The target was a DUF3791 domain-containing protein from Bacteroidales.

Target sequence: MSEKTEMMADMVKNLAALLTERYSNMTMEEALATVFNSDTYRKVMDSRTHFYHQSPHYVFAFLEEELAKGKFE

Starting nanobody, numbered sequentially along the chain: QVQLVESGGGLVQAGGSLRLSCAASGFTSGILYIAWFRRAPGKEREFVAAIGVSSGTTFYTDSVKGRFTISRDHAKNTVSLQMNSLRPEDTAVYYCATRNVVTGTRYWGQGTRVTVSA

This is the structural model for those sequences.
């Protein structure tokens, strides 16, 4: 596993952990599903964004904004 | 079941203020934020502001920053949008909304009309 891929996987785990810390009724399974389905996740996995290099709290701010704004149809 | 009921809309002169309220109930673990959206005549619904139900973290669209304040009253299970320095371009139907981020299910209130006269 490349260092880049390992950093990306670590970021996903850290984002899910932050969700469960902020929202205590959310399970780790629910948190991971939320992360995997997010546009923020796609940016983490896209090496051109450099999101996988950033701190988990920095990236989490983008996830929170995405979840708050959401697509409402 | 999730229920969202808006109130507080009306007619106001430019430069004036209104306070919208959203009575919210029936939340589950996947409901993280309550948001206000608005739909101006002939336009798509757009995001206005949001607040985290437990975190209290707030988000605003750029055009309302410094003029609108979203807040939550835990005792009354309400989310309020204080709208100051209103402009004619703020005229819209304002909707209280949320989404279950795990299931993707979306919930909308009925909307409350805000009209800002020149």
């Amino acid at each position: 596993m490349s260092e880049k891929t390992e950093m990306m996987a670590d970021m996903v785990k850290n984002l899910a952990a932050l969700l469960t810390e902020r929202y205590s009724n959310m399970t780790m399974e629910e948190a991971l599903a939320t992360v995997f389905n997010s546009d923020t996740y796609r940016k983490v996995m896209d090496s051109r964004t450099h999101f996988y290099h950033q701190s988990p709290h920095y990236v989490f701010a983008f996830l929170e904004e995405e979840l708050a704004k959401g697509k409402f149809e | 079941q999730v229920q969202l009921v808006e109130s507080g809309g009306g007619l106001v002169q430019a430069g004036g203020s209104l306070r919208l309220s959203c009575a919210a109930s029936g939340f589950t673990s996947g409901i993280l934020y309550i948001a206000w959206f608005r739909r101006a005549p002939g336009k798509e619904r757009e995001f206005v502001a949001a607040i985290g139900v437990s975190s209290g973290t707030t988000f605003y669209t750029d055009s309302v920053k410094g003029r609108f304040t979203i807040s939550r009253d835990h005792a009354k299970n309400t989310v309020s949008l204080q709208m100051n320095s209103l402009r004619p371009e703020d005229t819209a139907v304002y909707y209280c909304a949320t989404r279950n981020v795990v299931t993707g299910t979306r919930y909308w209130g009925q909307g409350t009309r805000v009209t800002v006269s020149a």

All structures and outcomes here are computational predictions, and none has been tested in the lab.

The first mutant carried V101L in the nanobody's CDR3 loop, where valine rested against the target's T34 and L67. The change was predicted to impair binding, and the starting design remained the template, the best design so far and the basis for the next mutant. With leucine, the nanobody could not be placed reliably on the target. Leucine is just as hydrophobic but longer and differently branched, so the problem may have been shape.

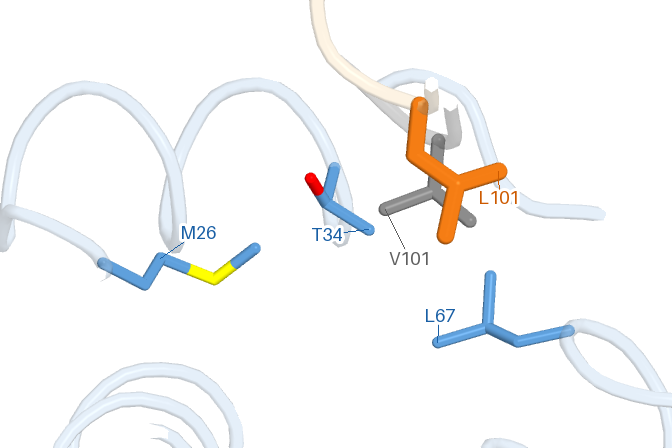
V101L laid onto the earlier design's pose, with the old side chain in gray, the new one in orange, and target residues M26, T34 and L67 in blue. Throughout, dashed lines are the polar contacts of just the one model drawn; some don't hold up in repeat predictions, and the text doesn't count them.

F59Y added a hydroxyl to a CDR2 ring that lay against E64, E65 and A68 on a target helix. It was predicted to be tolerated, with no real gain, and was not kept. The tyrosine hydrogen-bonded to the backbone of E65 and touched E65, A68 and K69, while the nanobody's R106 lost contact with the target's E73. The gains and losses probably offset each other.

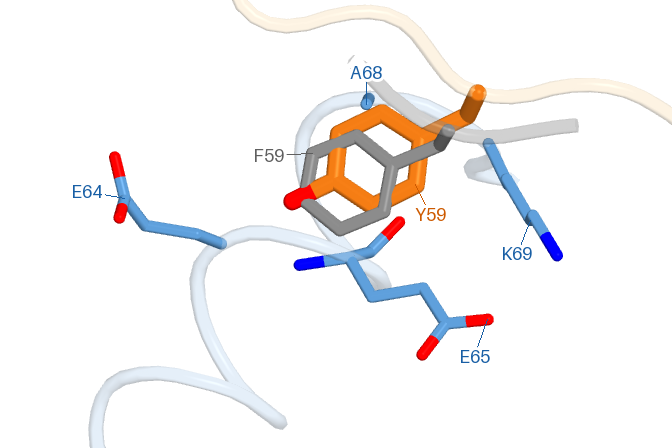
F59Y beside target residues E64, E65, A68 and K69.

In CDR1, Y33R replaced a tyrosine that hydrogen-bonded to the target's Y23 and E64 and sat against E64, L67 and A68. The predicted effect was negative, and no dependable binding mode emerged. Arginine could in principle pair with E64, but a flexible, charged chain is probably a poor substitute for a ring over the nonpolar L67 and A68.

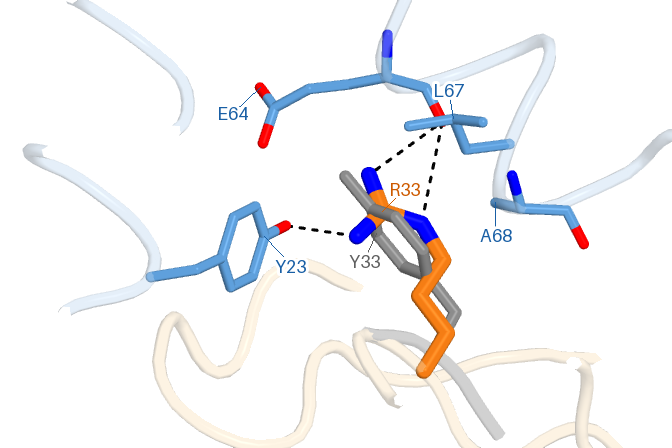
Y33R among target residues Y23, E64, L67 and A68.

S54G removed a CDR2 side chain that formed a hydrogen bond to the backbone of the target's R22. Predicted binding stayed about the same, and the template kept its serine. Glycine only grazed R22 and Y23, which suggests that the lost bond had been worth little. Water can often stand in for such a partner.

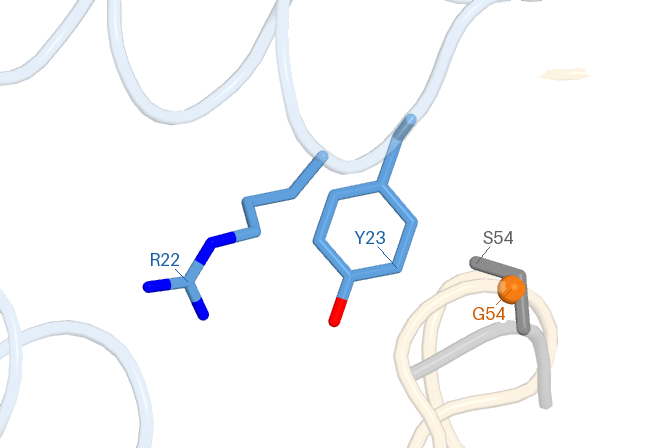
S54G next to the target's R22 and Y23.

V102R put a positive charge in CDR3, in place of a valine that leaned on the target's E30. This was predicted to be damaging. The model gave no trustworthy arrangement of the complex, so there were no new contacts to interpret. One possibility is that arginine was too long for the space, however attractive the nearby glutamate looked.

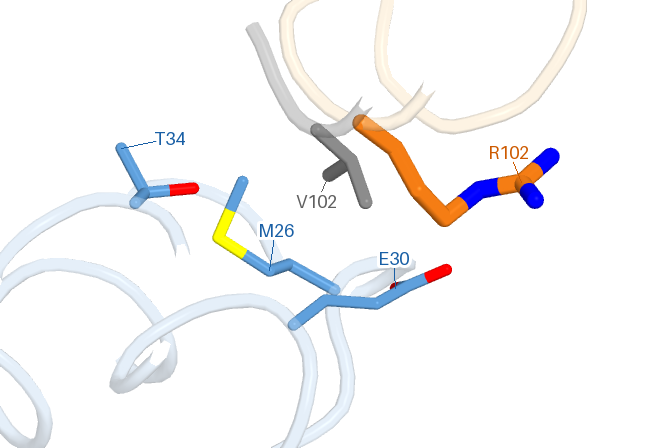
V102R with target residues M26, E30 and T34.

S29T added a methyl group to a CDR1 serine that touched the target's N25. The predicted effect was neutral, and the change was not carried forward. Threonine contacted the target's M26 instead, and the nanobody's S55 picked up a contact with R22 on the target. Another small polar residue apparently served about equally well.

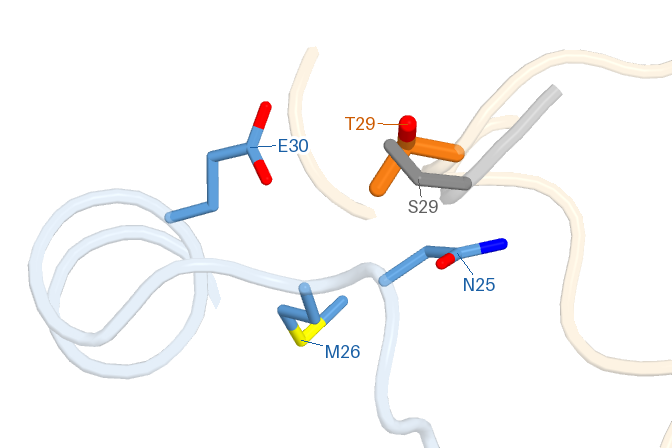
S29T near target residues N25, M26 and E30.

S29M exchanged the same serine, still beside the target's N25, for methionine. The mutant was predicted to bind less well than the template, and its position on the target was uncertain. Taken with the threonine result, this hints that the site suits a short polar side chain better than a long, oily one.

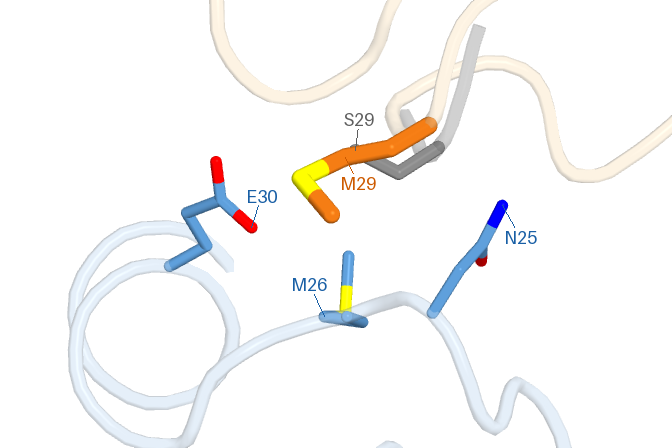
S29M near target residues N25, M26 and E30.

R106S shortened a CDR3 residue at the target's C-terminal tail, where arginine lay along K71, F72 and E73 and hydrogen-bonded to the K71 backbone. The change was predicted to improve binding, and this mutant became the template.

Serine bonded to the backbone of E73, and the nanobody's R99 gained a hydrogen bond to the backbone of the target's G70. Farther away, the target's Y23 gained a backbone hydrogen bond with the nanobody's L32 and a contact with its V53, but lost the bond to Y33. The nanobody's A50 also left the target's A68. A smaller residue may have let the tail and the rest of the interface settle more comfortably.

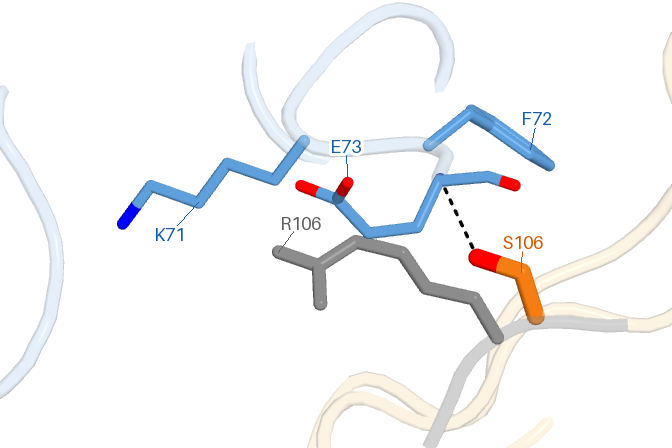
R106S alongside target residues K71, F72 and E73.

On this new template, Y33F removed the hydroxyl from the CDR1 tyrosine, which still hydrogen-bonded to the target's E64 and rested on E64, L67 and A68. It was predicted to be strongly advantageous, and R106S/Y33F became the template.

Phenylalanine kept that packing and extended it to the target's Y23. In CDR2, S54 gained a hydrogen bond to the backbone of the target's R22, and S55 settled against R22 and Y23. Meanwhile, Y23 lost its backbone bond with the nanobody's L32 and its contacts with V53 and S54. The ring seems to have been the useful part of tyrosine. A hydroxyl must shed water to enter an interface, and its bond to E64 may not have repaid that cost.

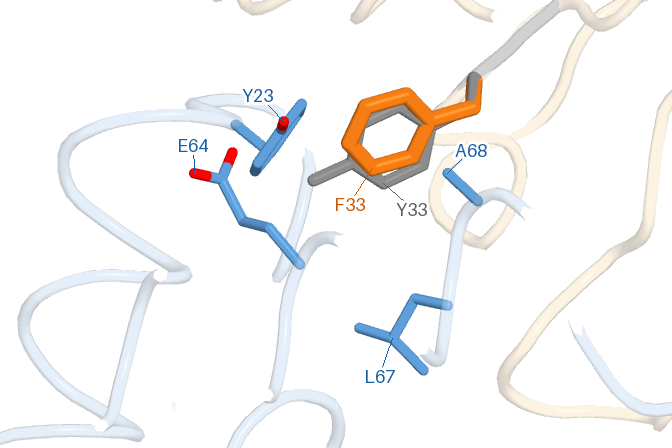
Y33F among target residues Y23, E64, L67 and A68.

G52M introduced a long side chain at a CDR2 glycine that only brushed the target's Y23. The predicted effect was strongly negative. Methionine reached the target's E64, but the nanobody's F33 lost Y23 and E64 and touched the target's F72 instead. Among other shifts, the nanobody's S55 came away from the target's R22. The methionine probably crowded F33 out of its preferred position.

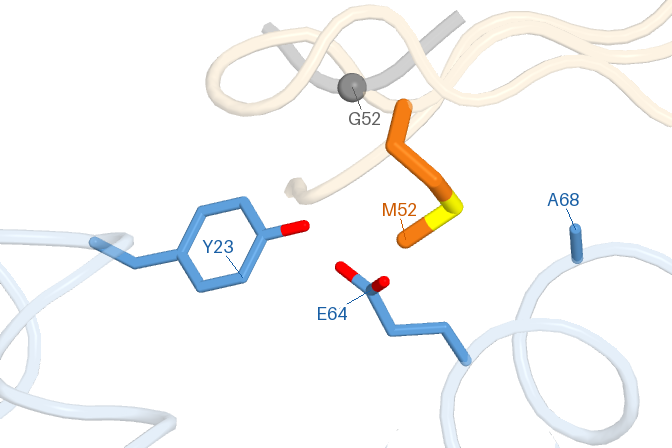
G52M with target residues Y23, E64 and A68.

F33V put a small branched side chain in place of the CDR1 ring that contacted the target's Y23, E64, L67 and A68. The change was predicted to impair binding severely, and no reliable complex was found. Hydrophobic character alone appeared insufficient here, as valine probably could not span the distance from Y23 to the helix.

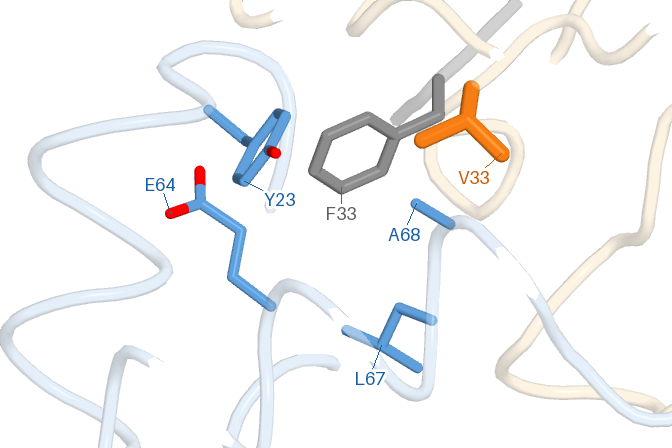
F33V among target residues Y23, E64, L67 and A68.

S106R restored the original arginine in CDR3, where serine now touched the target's F72 and bonded to the backbone of E73. The reversal was predicted to be damaging. Arginine hydrogen-bonded to the backbones of K71 and F72 and lay against F72 and E73. However, the nanobody's R99 lost its bond to the target's G70, and its T57 lost contact with the target's E64. The long side chain seems to have made its own contacts at the expense of others.

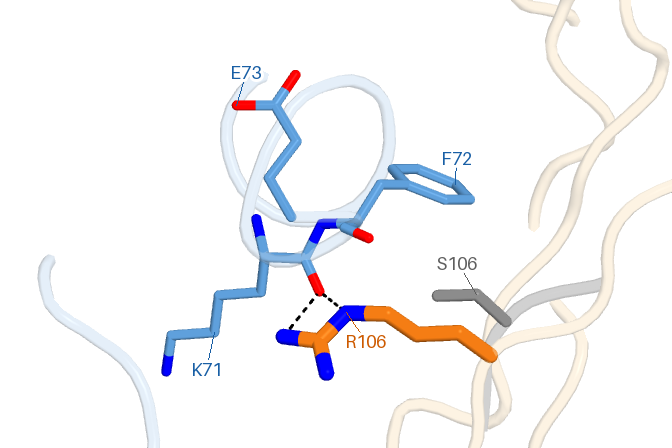
S106R alongside target residues K71, F72 and E73.

G52D placed an acidic group at the CDR2 glycine that lay just within reach of the target's Y23. Predicted binding fell sharply. Aspartate formed a salt bridge with the target's R22 and both touched and hydrogen-bonded to Y23, but it also sat near the negative charge of E64. The nanobody's F33 and S55 both lost their hold on Y23. Repulsion may have contributed, although uncharged methionine had also parted F33 from Y23, so lack of room is the simpler explanation for both.

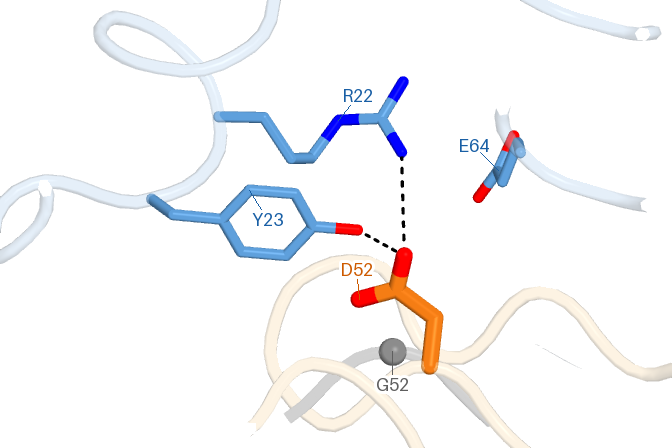
G52D with target residues R22, Y23 and E64.

S55N enlarged a CDR2 serine that nestled against the target's R22 and Y23 and hydrogen-bonded to Y23. Here the predicted effect was negative. Asparagine kept the interactions with Y23 and bonded to the R22 backbone, but it no longer packed against R22, and the nanobody's T57 lost the target's E64. The larger amide may have nudged the loop out of a close fit.

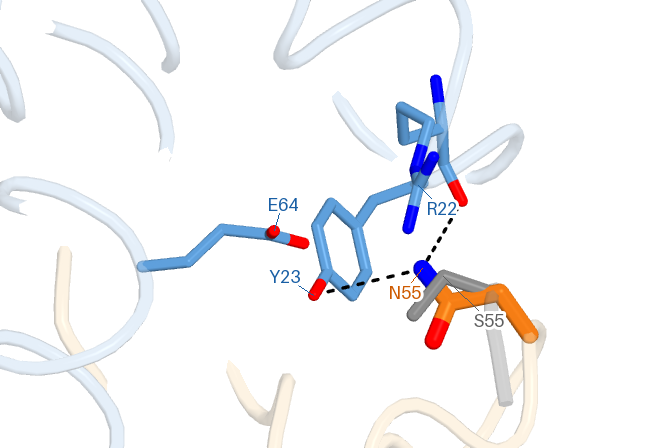
S55N beside target residues R22, Y23 and E64.

S55Y put an aromatic ring in place of that same serine next to the target's R22 and Y23. It too was predicted to impair binding. Tyrosine rested on R22 but gave up Y23, and the contact between the nanobody's T57 and the target's E64 again disappeared. Both replacements pointed to a position better suited to a small side chain.

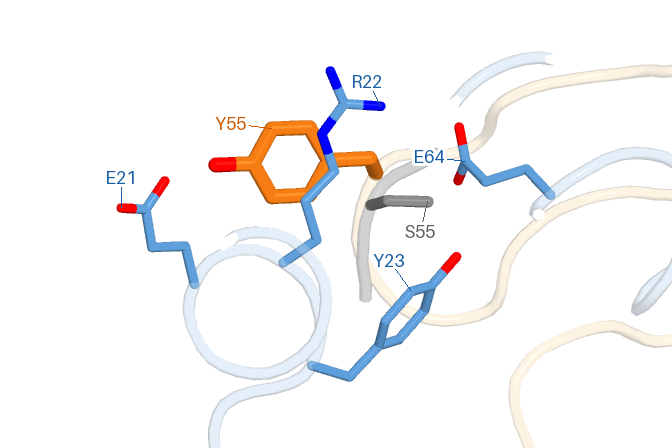
S55Y beside target residues E21, R22, Y23 and E64.

Back in CDR3, S106Y replaced the serine that contacted the target's F72 and the backbone of E73. The mutant was predicted to bind more weakly. Tyrosine lay against K71 and F72 and bonded to the K71 backbone, while the nanobody's R99 lost both its bond to the target's G70 and its contact with K71. As with arginine, bulk at position 106 appeared to interfere with the way R99 met the tail.

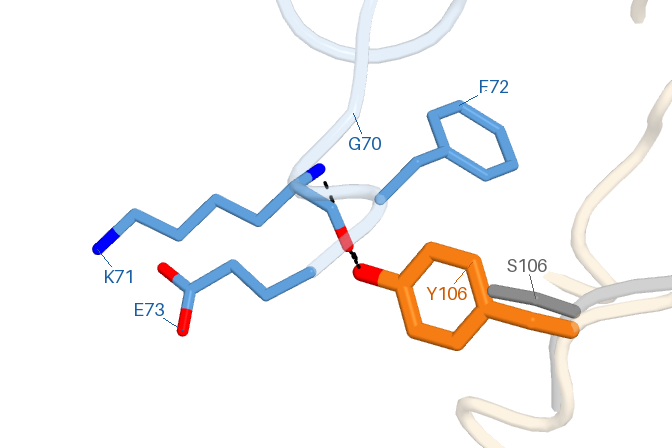
S106Y alongside target residues G70, K71, F72 and E73.

L32A trimmed a CDR1 leucine that sat against the target's Y23 and M26. This was predicted to be highly damaging. Alanine still touched Y23 but fell short of M26, and the nanobody's R99 lost its interactions with the target's G70 and K71. Leucine probably supplied hydrophobic packing that also helped to steady the wider interface.

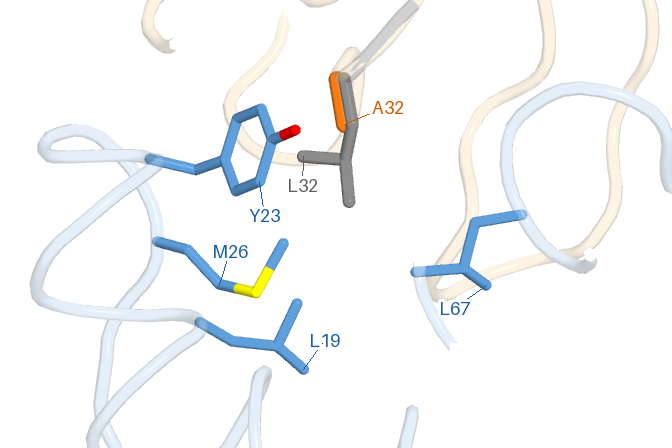
L32A with target residues L19, Y23, M26 and L67.

T98Y introduced a large ring at a CDR3 threonine that made only glancing contact with the target's F72. The change had a negative predicted effect. Tyrosine engaged F72 no more than threonine had, and the neighboring R99 lost its hold on the target's G70 and K71. The local contacts explain little, though the extra bulk may have disturbed the loop.

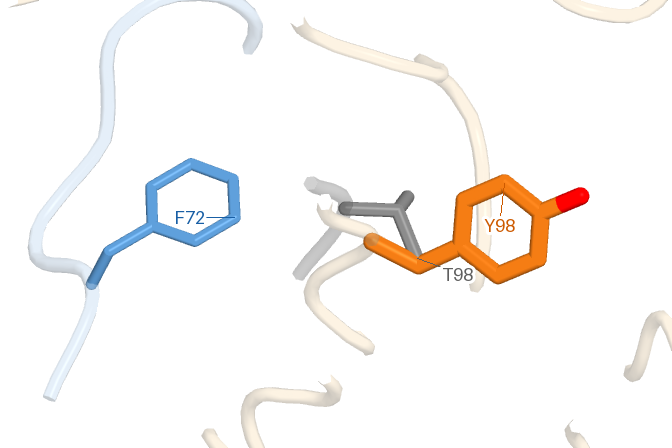
T98Y near the target's F72.

G104K added a long, positively charged side chain at a CDR3 glycine with no consistent contact to the target. It was predicted to be tolerated but brought no clear benefit, so the template stayed as it was. Lysine reached the target's N37, and the nanobody's R99 moved its hydrogen bond from the backbone of the target's G70 to that of K71. The position probably lies at the rim of the interface, with room to spare and little to gain.

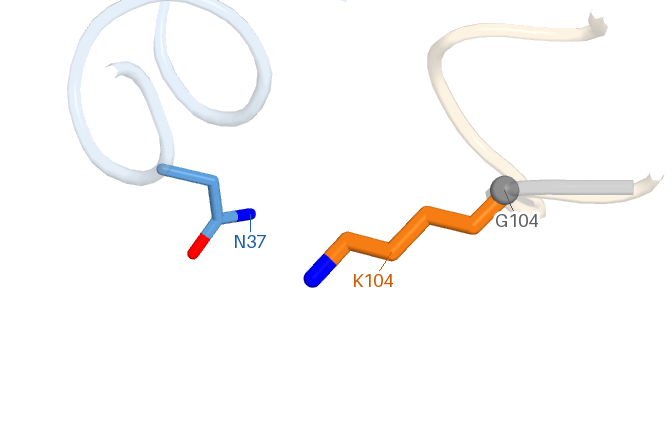
G104K near the target's N37.

The best design overall was Y33F/R106S, which had a confidently modelled interface and was predicted to bind far better than the starting nanobody.

Final sequence: QVQLVESGGGLVQAGGSLRLSCAASGFTSGILFIAWFRRAPGKEREFVAAIGVSSGTTFYTDSVKGRFTISRDHAKNTVSLQMNSLRPEDTAVYYCATRNVVTGTSYWGQGTRVTVSA

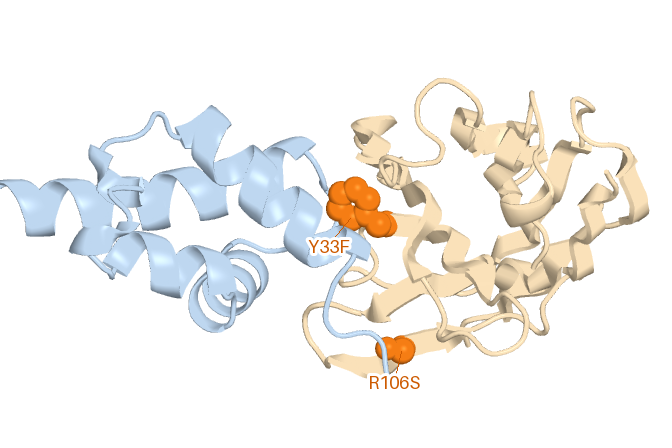
The whole final complex, with the target in pale blue, the nanobody in pale orange, and the side chains changed by Y33F/R106S as orange spheres.

For this target, the predictions favored a hydrophobic center in CDR1. Position 33 did best as phenylalanine, spanning the target's Y23 and the helix residues E64, L67 and A68, while leucine at 32 reached both Y23 and M26. Shrinking either was very costly. Beside them, CDR2 did best with small residues: glycine at 52, which appeared to leave room for F33, and serine at 55 against the target's R22 and Y23. Position 59 accepted either phenylalanine or tyrosine on the helix.

At the target's tail, the modelled nanobody surrounded F72 with its own F37, A97, R99, S106 and W108. The predictions favored a small polar residue at 106, which left R99 able to bond to the tail's backbone. They also favored keeping the compact valines at 101 and 102 and a short polar residue at 29. The changes to avoid were those that added bulk at 52, 55, 98 or 106, or that introduced a charge simply because an opposite one lay nearby. A new hydrogen bond or salt bridge did not improve predicted binding when it came at the cost of the packing around the target's Y23.